The target is the putative monooxygenase YcnE. Its site comprises a helix, a neighboring strand and the loop between them, faced by two helices of a 65-residue minibinder. All structures here are computed, so every effect on binding is a prediction rather than a measurement.

Target sequence: MTLIIVATIDAQAQHIDAVRAALEAVVPPSRAESACLRYELHLDNKIPTRFIMLEEWTDKAGHTAHEATPHFKTLVSAVGDKVVKIDIAELSKLK

Starting binder: VNAADAGLPPAERRRRAEERMRRLQRQMRRLLANVAEDGGRMNGFARINHEMLLDQMRETRRELQ

Folding the sequences together gives this model.
């Protein structure tokens, strides 16, 4: 059964553009990982500082490997002082 | 010593390092508050960010010695 990730990234208001750029940059290398089935960046239509990454991985081990990649660590370094919070929901697809 | 600060007078280097330490401490407090809100669990982003903050604080503390 695949693992679904919904990551909610709340940027600091003065850093929206920098956070968006870093999130956009992490998408292509993440999609290239063999365990990655979906990796899609969204902007919340009502909360201009909120981004959503919708991800699907073959399993939990695949997502754990993603968090160990250089491109994930680059993302953390780029936005760590520019976000209010990052929330990660781990989900199982039911239908 | 931080390479960006290498040409500064000693007092200015110390002041810059103190400002940097205060900024890192604020970031750490925010990170830990978010972890507490999540029941004490660190997701992968939080774990890596925490490790990076600890490294930067260690380096800054050495500059203040």
């Amino acid at each position: 059964m695949t693992l679904i990730i919904v990551a909610t990234i709340d940027a600091q208001a003065q850093h929206i553009d920098a956070v968006r750029a870093a999130l956009e940059a992490v998408v292509p290398p993440s999609r290239a990982e063999s365990a990655c089935l979906r990796y899609e960046l969204h902007l919340d239509n009502k909360i201009p500082t909120r981004f959503i990454m919708l991800e699907e991985w073959t399993d939990k081990a695949g997502h754990t490997a993603h968090e160990a990649t250089p491109h994930f660590k680059t993302l953390v370094s780029a936005v760590g002082d520019k976000v209010v919070k990052i929330d990660i929901a781990e989900l199982s697809k039911l239908k | 010593v931080n390479a960006a600060d290498a040409g500064l007078p000693p007092a200015e280097r110390r002041r810059r390092a103190e400002e940097r330490m205060r900024r890192l401490q604020r970031q750490m407090r925010r990170l830990l508050a978010n972890v507490a809100e999540d029941g004490g669990r660190m997701n992968g982003f939080a774990r890596i960010n925490h490790e990076m903050l600890l490294d930067q604080m260690r380096e800054t503390r050495r500059e203040l010695q």

Mutations always refer to the binder. Each trial is built on and compared with the template, the best design so far.

Trial 1 combines Asn43Tyr and Asn49Ser. In the binder's loop, Asn43 hydrogen-bonds to the backbone of target Ile86 and touches Ile88, while Asn49 in helix 2 meets target Val76. Predicted binding is greatly reduced. No reliable complex emerges, possibly because tyrosine cannot reproduce the short amide's backbone bond.

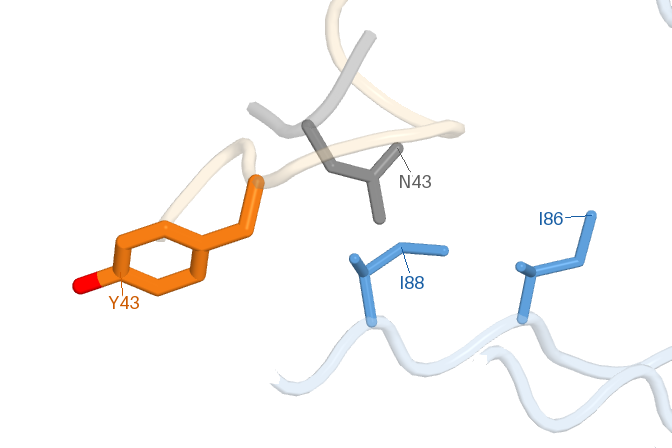
Asn43Tyr near target Ile86 and Ile88, with the old side chain gray, the new one orange and target residues blue. Throughout, dashed lines are the polar contacts of just the one model drawn; some don't hold up in repeat predictions, and the text doesn't count them.

Trial 2 makes Arg47Leu and Asn49His in helix 2, replacing a salt bridge to target Glu67 and a contact with Val76. Predicted binding is essentially unchanged, and the template stays. Leu47 has no steady partner, His49 touches target Val76 and Gly80, and binder Phe45 trades target Val83 for Phe72. Added packing may offset the lost bridge.

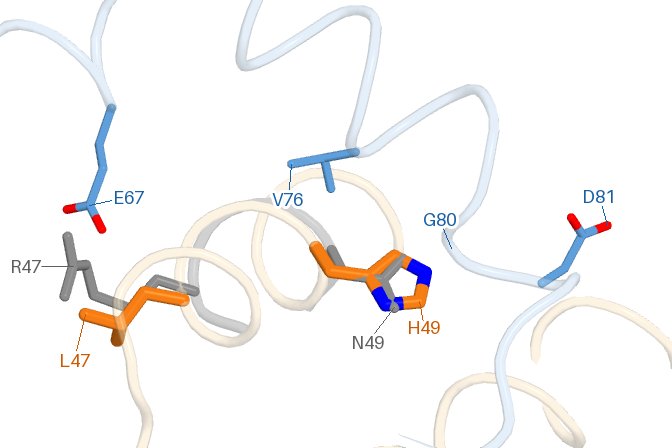
Asn49His and Arg47Leu with target Glu67, Val76, Gly80 and Asp81.

In trial 3, Asp38Glu lengthens a helix 1 residue that pairs with target Lys85 near the like-charged Asp87, and Arg47Lys alters the partner of target Glu67. The variant ranks lower. Its placement is uncertain although both charges are preserved, suggesting that side-chain geometry matters too.

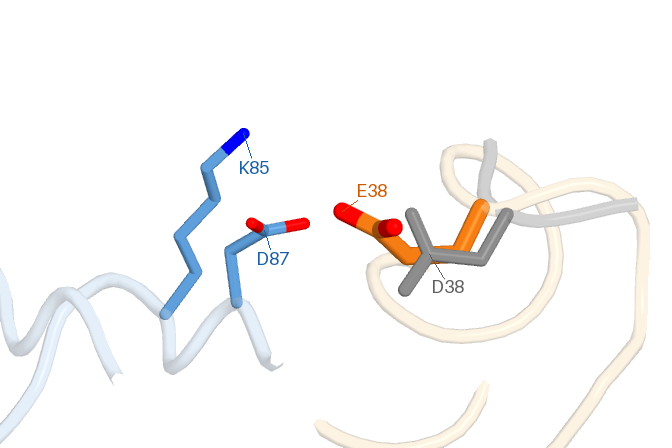
Asp38Glu beside target Lys85 and Asp87.

Trial 4 pairs Asn43Ser, at the backbone bond to target Ile86, with Met52Phe, where helix 2 lies against target Val76 and Ser77. The design ranks far lower and cannot be placed reliably. Serine may be too short for the bond, or a rigid ring may fit less well than flexible methionine.

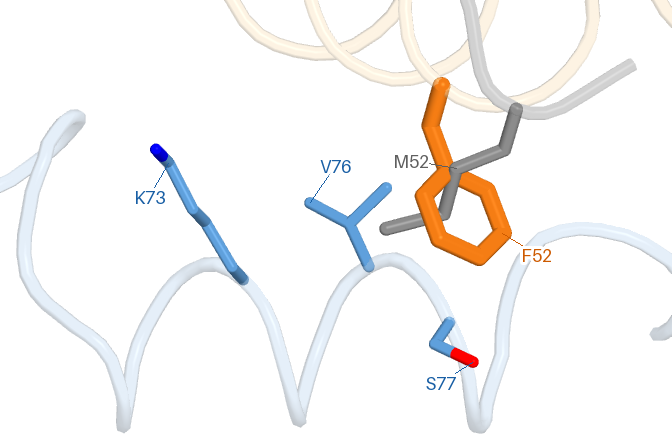
Met52Phe with target Lys73, Val76 and Ser77.

Trial 5 introduces Asn34Asp and Arg62Ala. Asn34 in helix 1 hydrogen-bonds to the backbone of target Val84 and touches Lys85; Arg62 in helix 2 has no steady target contact. The result is a much poorer predicted binder, with no dependable pose. Aspartate lacks the amide's hydrogen-bond donor, which the target backbone may require.

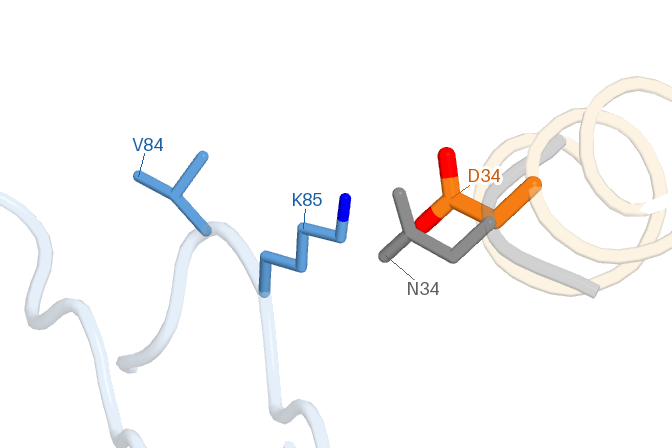
Asn34Asp beside target Val84 and Lys85.

Trial 6 tests Phe45Gly and Asn49Met. Both original helix 2 residues touch target Val76, and Phe45 also covers target Val79, Gly80, Val83 and Ile86. The pair is computed to be strongly unfavorable. No clear binding mode remains, plausibly because glycine removes a broad hydrophobic contact and loosens the helix.

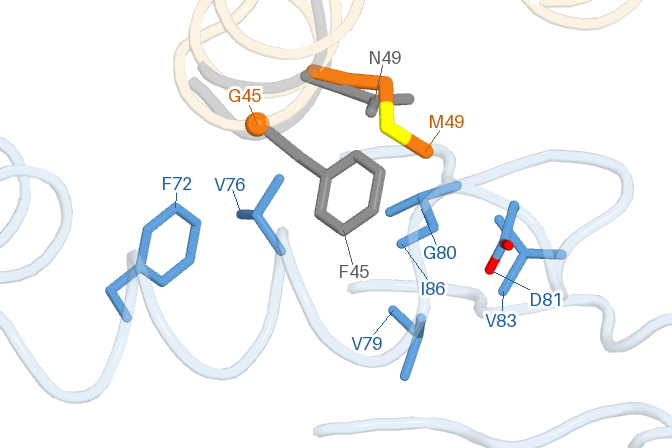
Phe45Gly and Asn49Met laid onto the template's pose, near target Val76, Val79, Gly80, Val83 and Ile86.

Trial 7 joins Gln27Met, at a helix 1 contact with target Asp81, to Arg47Lys, at the bridge to target Glu67. Predicted binding is reduced. Met27 keeps its neighbor, whereas Lys47 makes no steady contact, so the lost salt bridge may contribute.

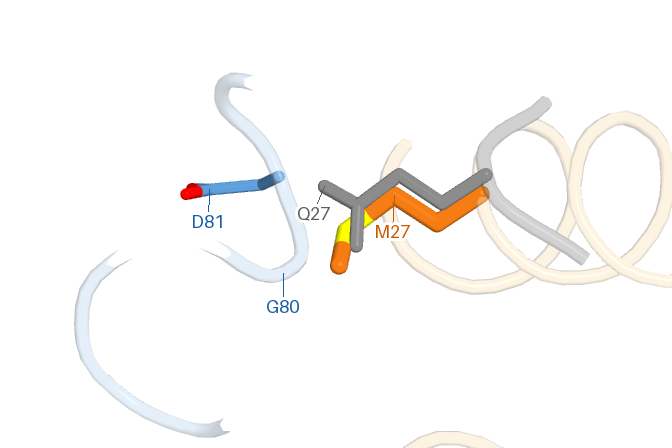
Gln27Met near target Gly80 and Asp81.

In trial 8, Phe45Tyr adds a hydroxyl to the ring on the target's hydrophobic patch, and Arg47Leu replaces the partner of target Glu67. This variant ranks far lower. Without a trustworthy pose, contacts cannot explain the drop or assign it to either mutation.

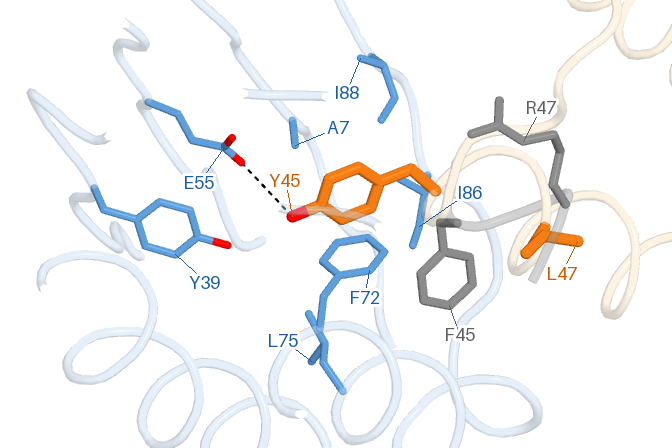
Phe45Tyr and Arg47Leu with target residues including Phe72, Leu75, Ile86 and Ile88.

Trial 9 combines Gln27Lys, beside target Asp81, with Asn34Asp, at the backbone bond to target Val84. Predicted binding is sharply reduced, and the complex is poorly defined. Asn34Asp is shared with trial 5, which strengthens the case for the amide without isolating it.

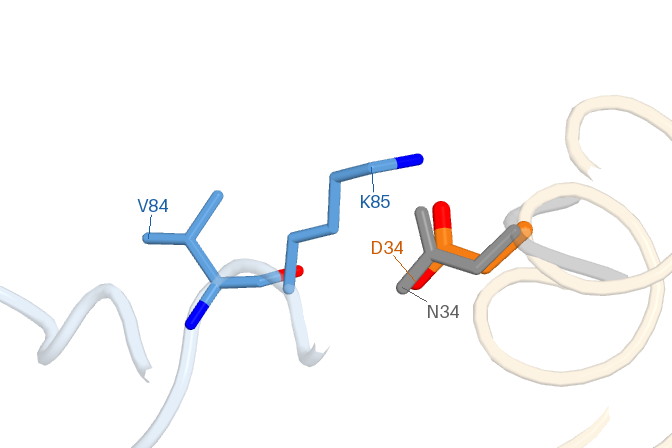
Asn34Asp with target Val84 and Lys85.

Trial 10 makes Gln27Met and Asn49Leu, replacing amides that touch target Asp81 and Val76, respectively. Predicted binding is improved, and this design becomes the template. Both new residues keep those contacts and reach target Gly80, while binder Phe45 loses target Val83. Nonpolar side chains probably suit the surface that glycine leaves exposed, although neither mutation is tested alone.

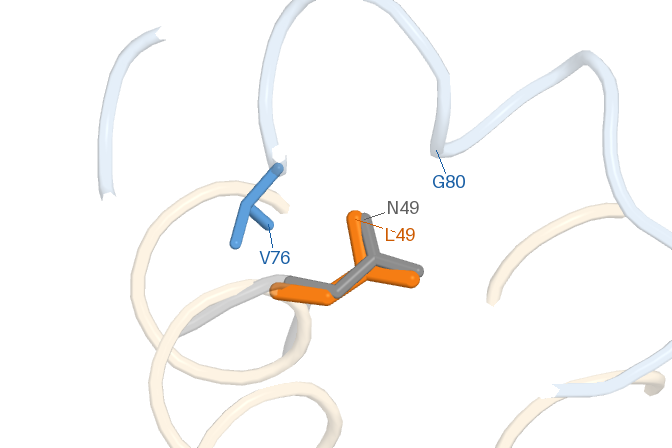
Asn49Leu beside target Val76 and Gly80.

Trial 11 tests Asn34His, at the bond to target Val84, with Arg61Leu, at a helix 2 position lacking steady target contact. The combination is computed to be highly unfavorable and yields no reliable pose. Histidine can donate a hydrogen bond, but perhaps not with the geometry of asparagine.

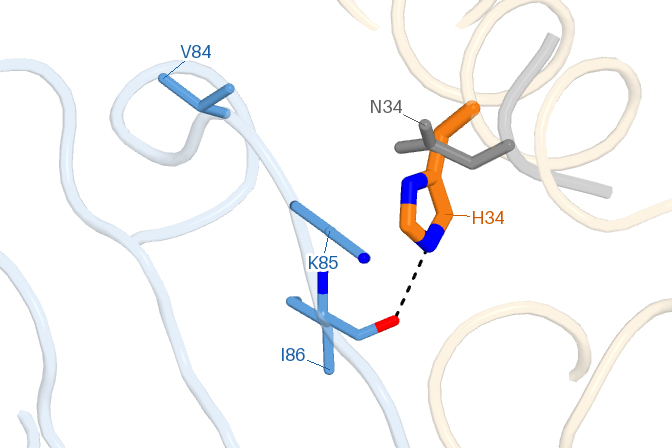
Asn34His near target Val84, Lys85 and Ile86.

Trial 12 makes the single mutation Ile48Val in helix 2, where the template's isoleucine touches target Glu67, Phe72 and Val76. The variant ranks higher and is carried forward. Valine retains target Phe72 and Val76 and exchanges Glu67 for Lys73. Being one carbon smaller, it may settle more easily against the target helix.

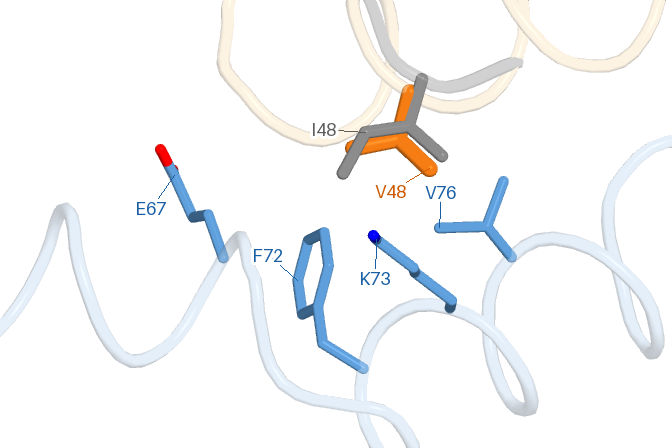
Ile48Val with target Glu67, Phe72, Lys73 and Val76.

Trial 13 pairs Phe45Tyr with Ala46Glu. Phe45 now contacts target Val76, Val79, Val83 and Ile86, while its neighbor Ala46 has no steady partner. The result is a better predicted binder and the new template. Tyr45 keeps target Val76 and Ile86, Glu46 grazes the latter, and binder Val48 loses target Lys73. These sparser contacts do not explain the gain, but the contrast with trial 8 suggests that tyrosine's effect depends on the surrounding sequence.

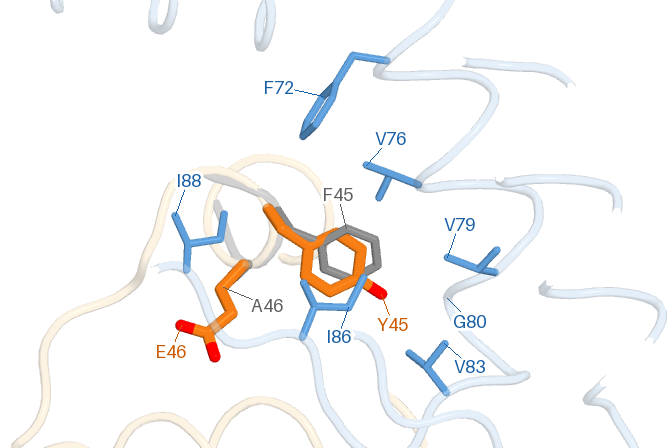
Phe45Tyr and Ala46Glu amid target residues including Val76, Val79, Val83 and Ile86.

In trial 14, Met27His changes the residue against target Gly80 and Asp81, and Leu49Tyr the one against target Val76. Predicted binding is reduced. His27 retains only target Asp81, while Tyr49 touches target Val76 and Gly80 and hydrogen-bonds to the latter's backbone. That bond may not repay the cost of removing water from more polar side chains.

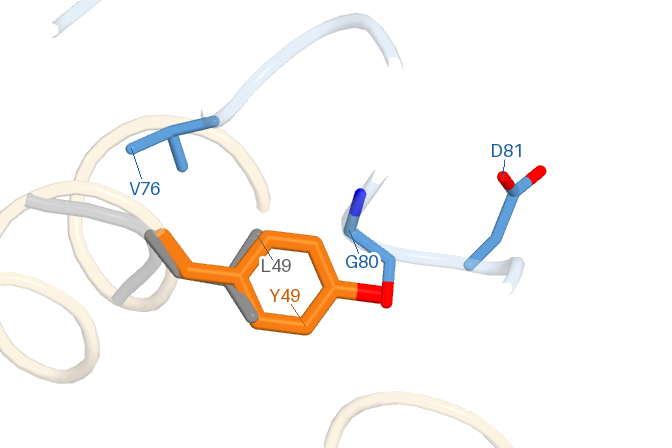
Leu49Tyr near target Val76, Gly80 and Asp81.

Trial 15 introduces Asn43His, at the backbone bond to target Ile86, and Leu49Lys, over target Val76. The design ranks far lower, with no well-defined complex. A disrupted bond, a charge against a nonpolar surface, or both could be responsible.

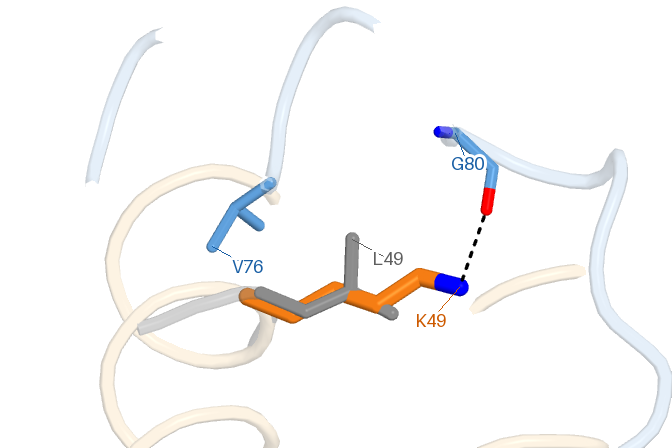
Leu49Lys beside target Val76 and Gly80.

Trial 16 combines Arg30Ala and Met52Tyr. Arg30 in helix 1 rests on target Val84, and Met52 spans target Lys73, Val76 and Ser77. The pair is computed to be unfavorable. Ala30 loses contact and Tyr52 keeps only target Ser77, although binder Val48 regains target Lys73. Thinner packing on the two target valines is a likely cause.

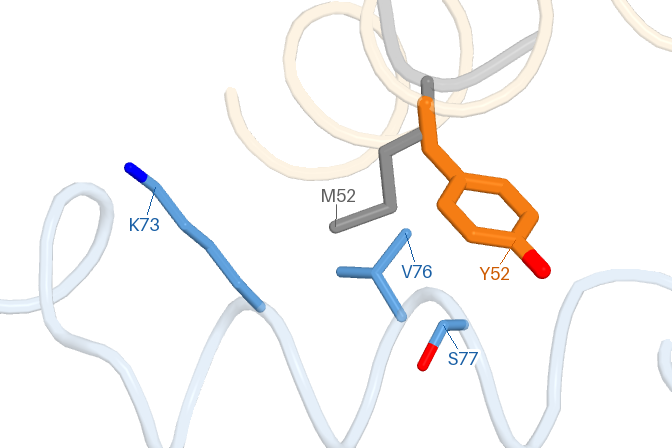
Met52Tyr with target Lys73, Val76 and Ser77.

Trial 17 makes Ala4Glu at an N-terminal loop position with no steady target contact. The variant ranks about the same and is not adopted. Glutamate also finds no partner, presumably because it lies away from the interface.

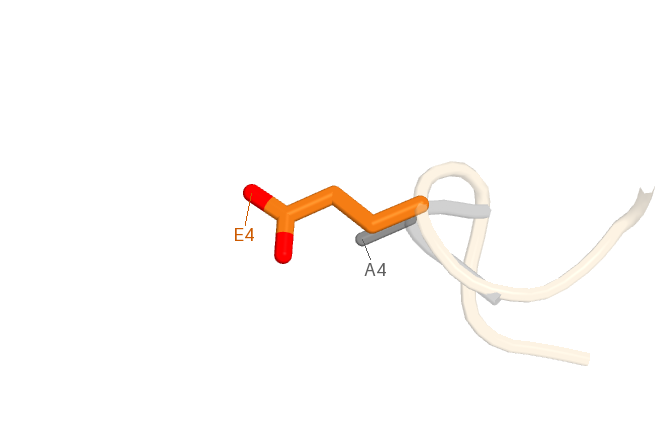
Ala4Glu, with no target residue close enough to draw.

Trial 18 tests Gly44Tyr and Tyr45Leu in helix 2. Gly44 lightly brushes target Glu67, Phe72 and Ile88, and Tyr45 lies on target Val76 and Ile86. Predicted binding is greatly reduced. The binder has no convincing placement, perhaps because a ring crowds position 44 or leucine cannot replace the aromatic surface at position 45.

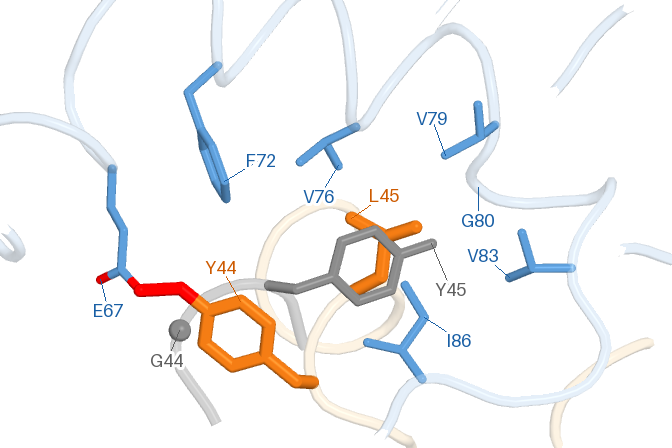
Tyr45Leu and Gly44Tyr with target residues including Glu67, Phe72, Val76 and Ile86.

The best design is that of trial 13, carrying Gln27Met, Phe45Tyr, Ala46Glu, Ile48Val and Asn49Leu. It ranks far higher than the start, and its interface is predicted with confidence.

Final binder: VNAADAGLPPAERRRRAEERMRRLQRMMRRLLANVAEDGGRMNGYERVLHEMLLDQMRETRRELQ

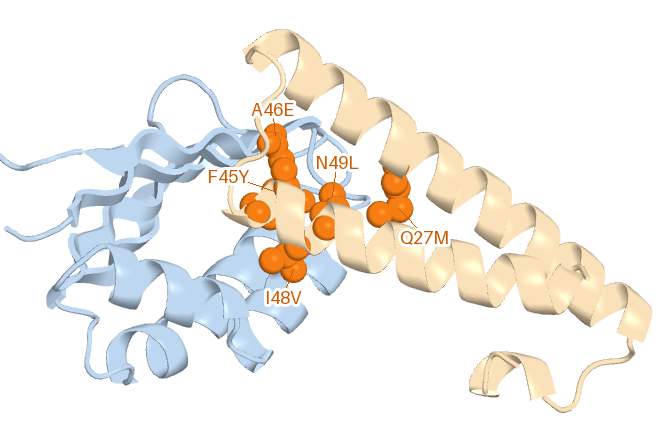
The final complex, with the target pale blue, the binder pale orange and side chains that differ from the start as orange spheres.

Against the target helix around Val76 and Gly80, the predictions favor a largely nonpolar binder face: an aromatic ring at position 45, valine over isoleucine at 48, leucine at 49 and methionine at 27 and 52. Only the gain from Val48 is isolated; Met27 enters with Leu49, and Tyr45 with Glu46. Along the target strand, they favor binder Asn34 and Asn43, whose amides bond to the backbone of target Val84 and Ile86. Around this core, binder Arg30 covers target Val84, binder Glu37 and Asp38 pair with target Lys85, and binder Arg47 forms a possibly dispensable bridge to target Glu67. Judging from paired mutations, the predictions disfavor replacing either asparagine, removing the ring at 45, placing rings at 44 or 52, and putting a charge at 49.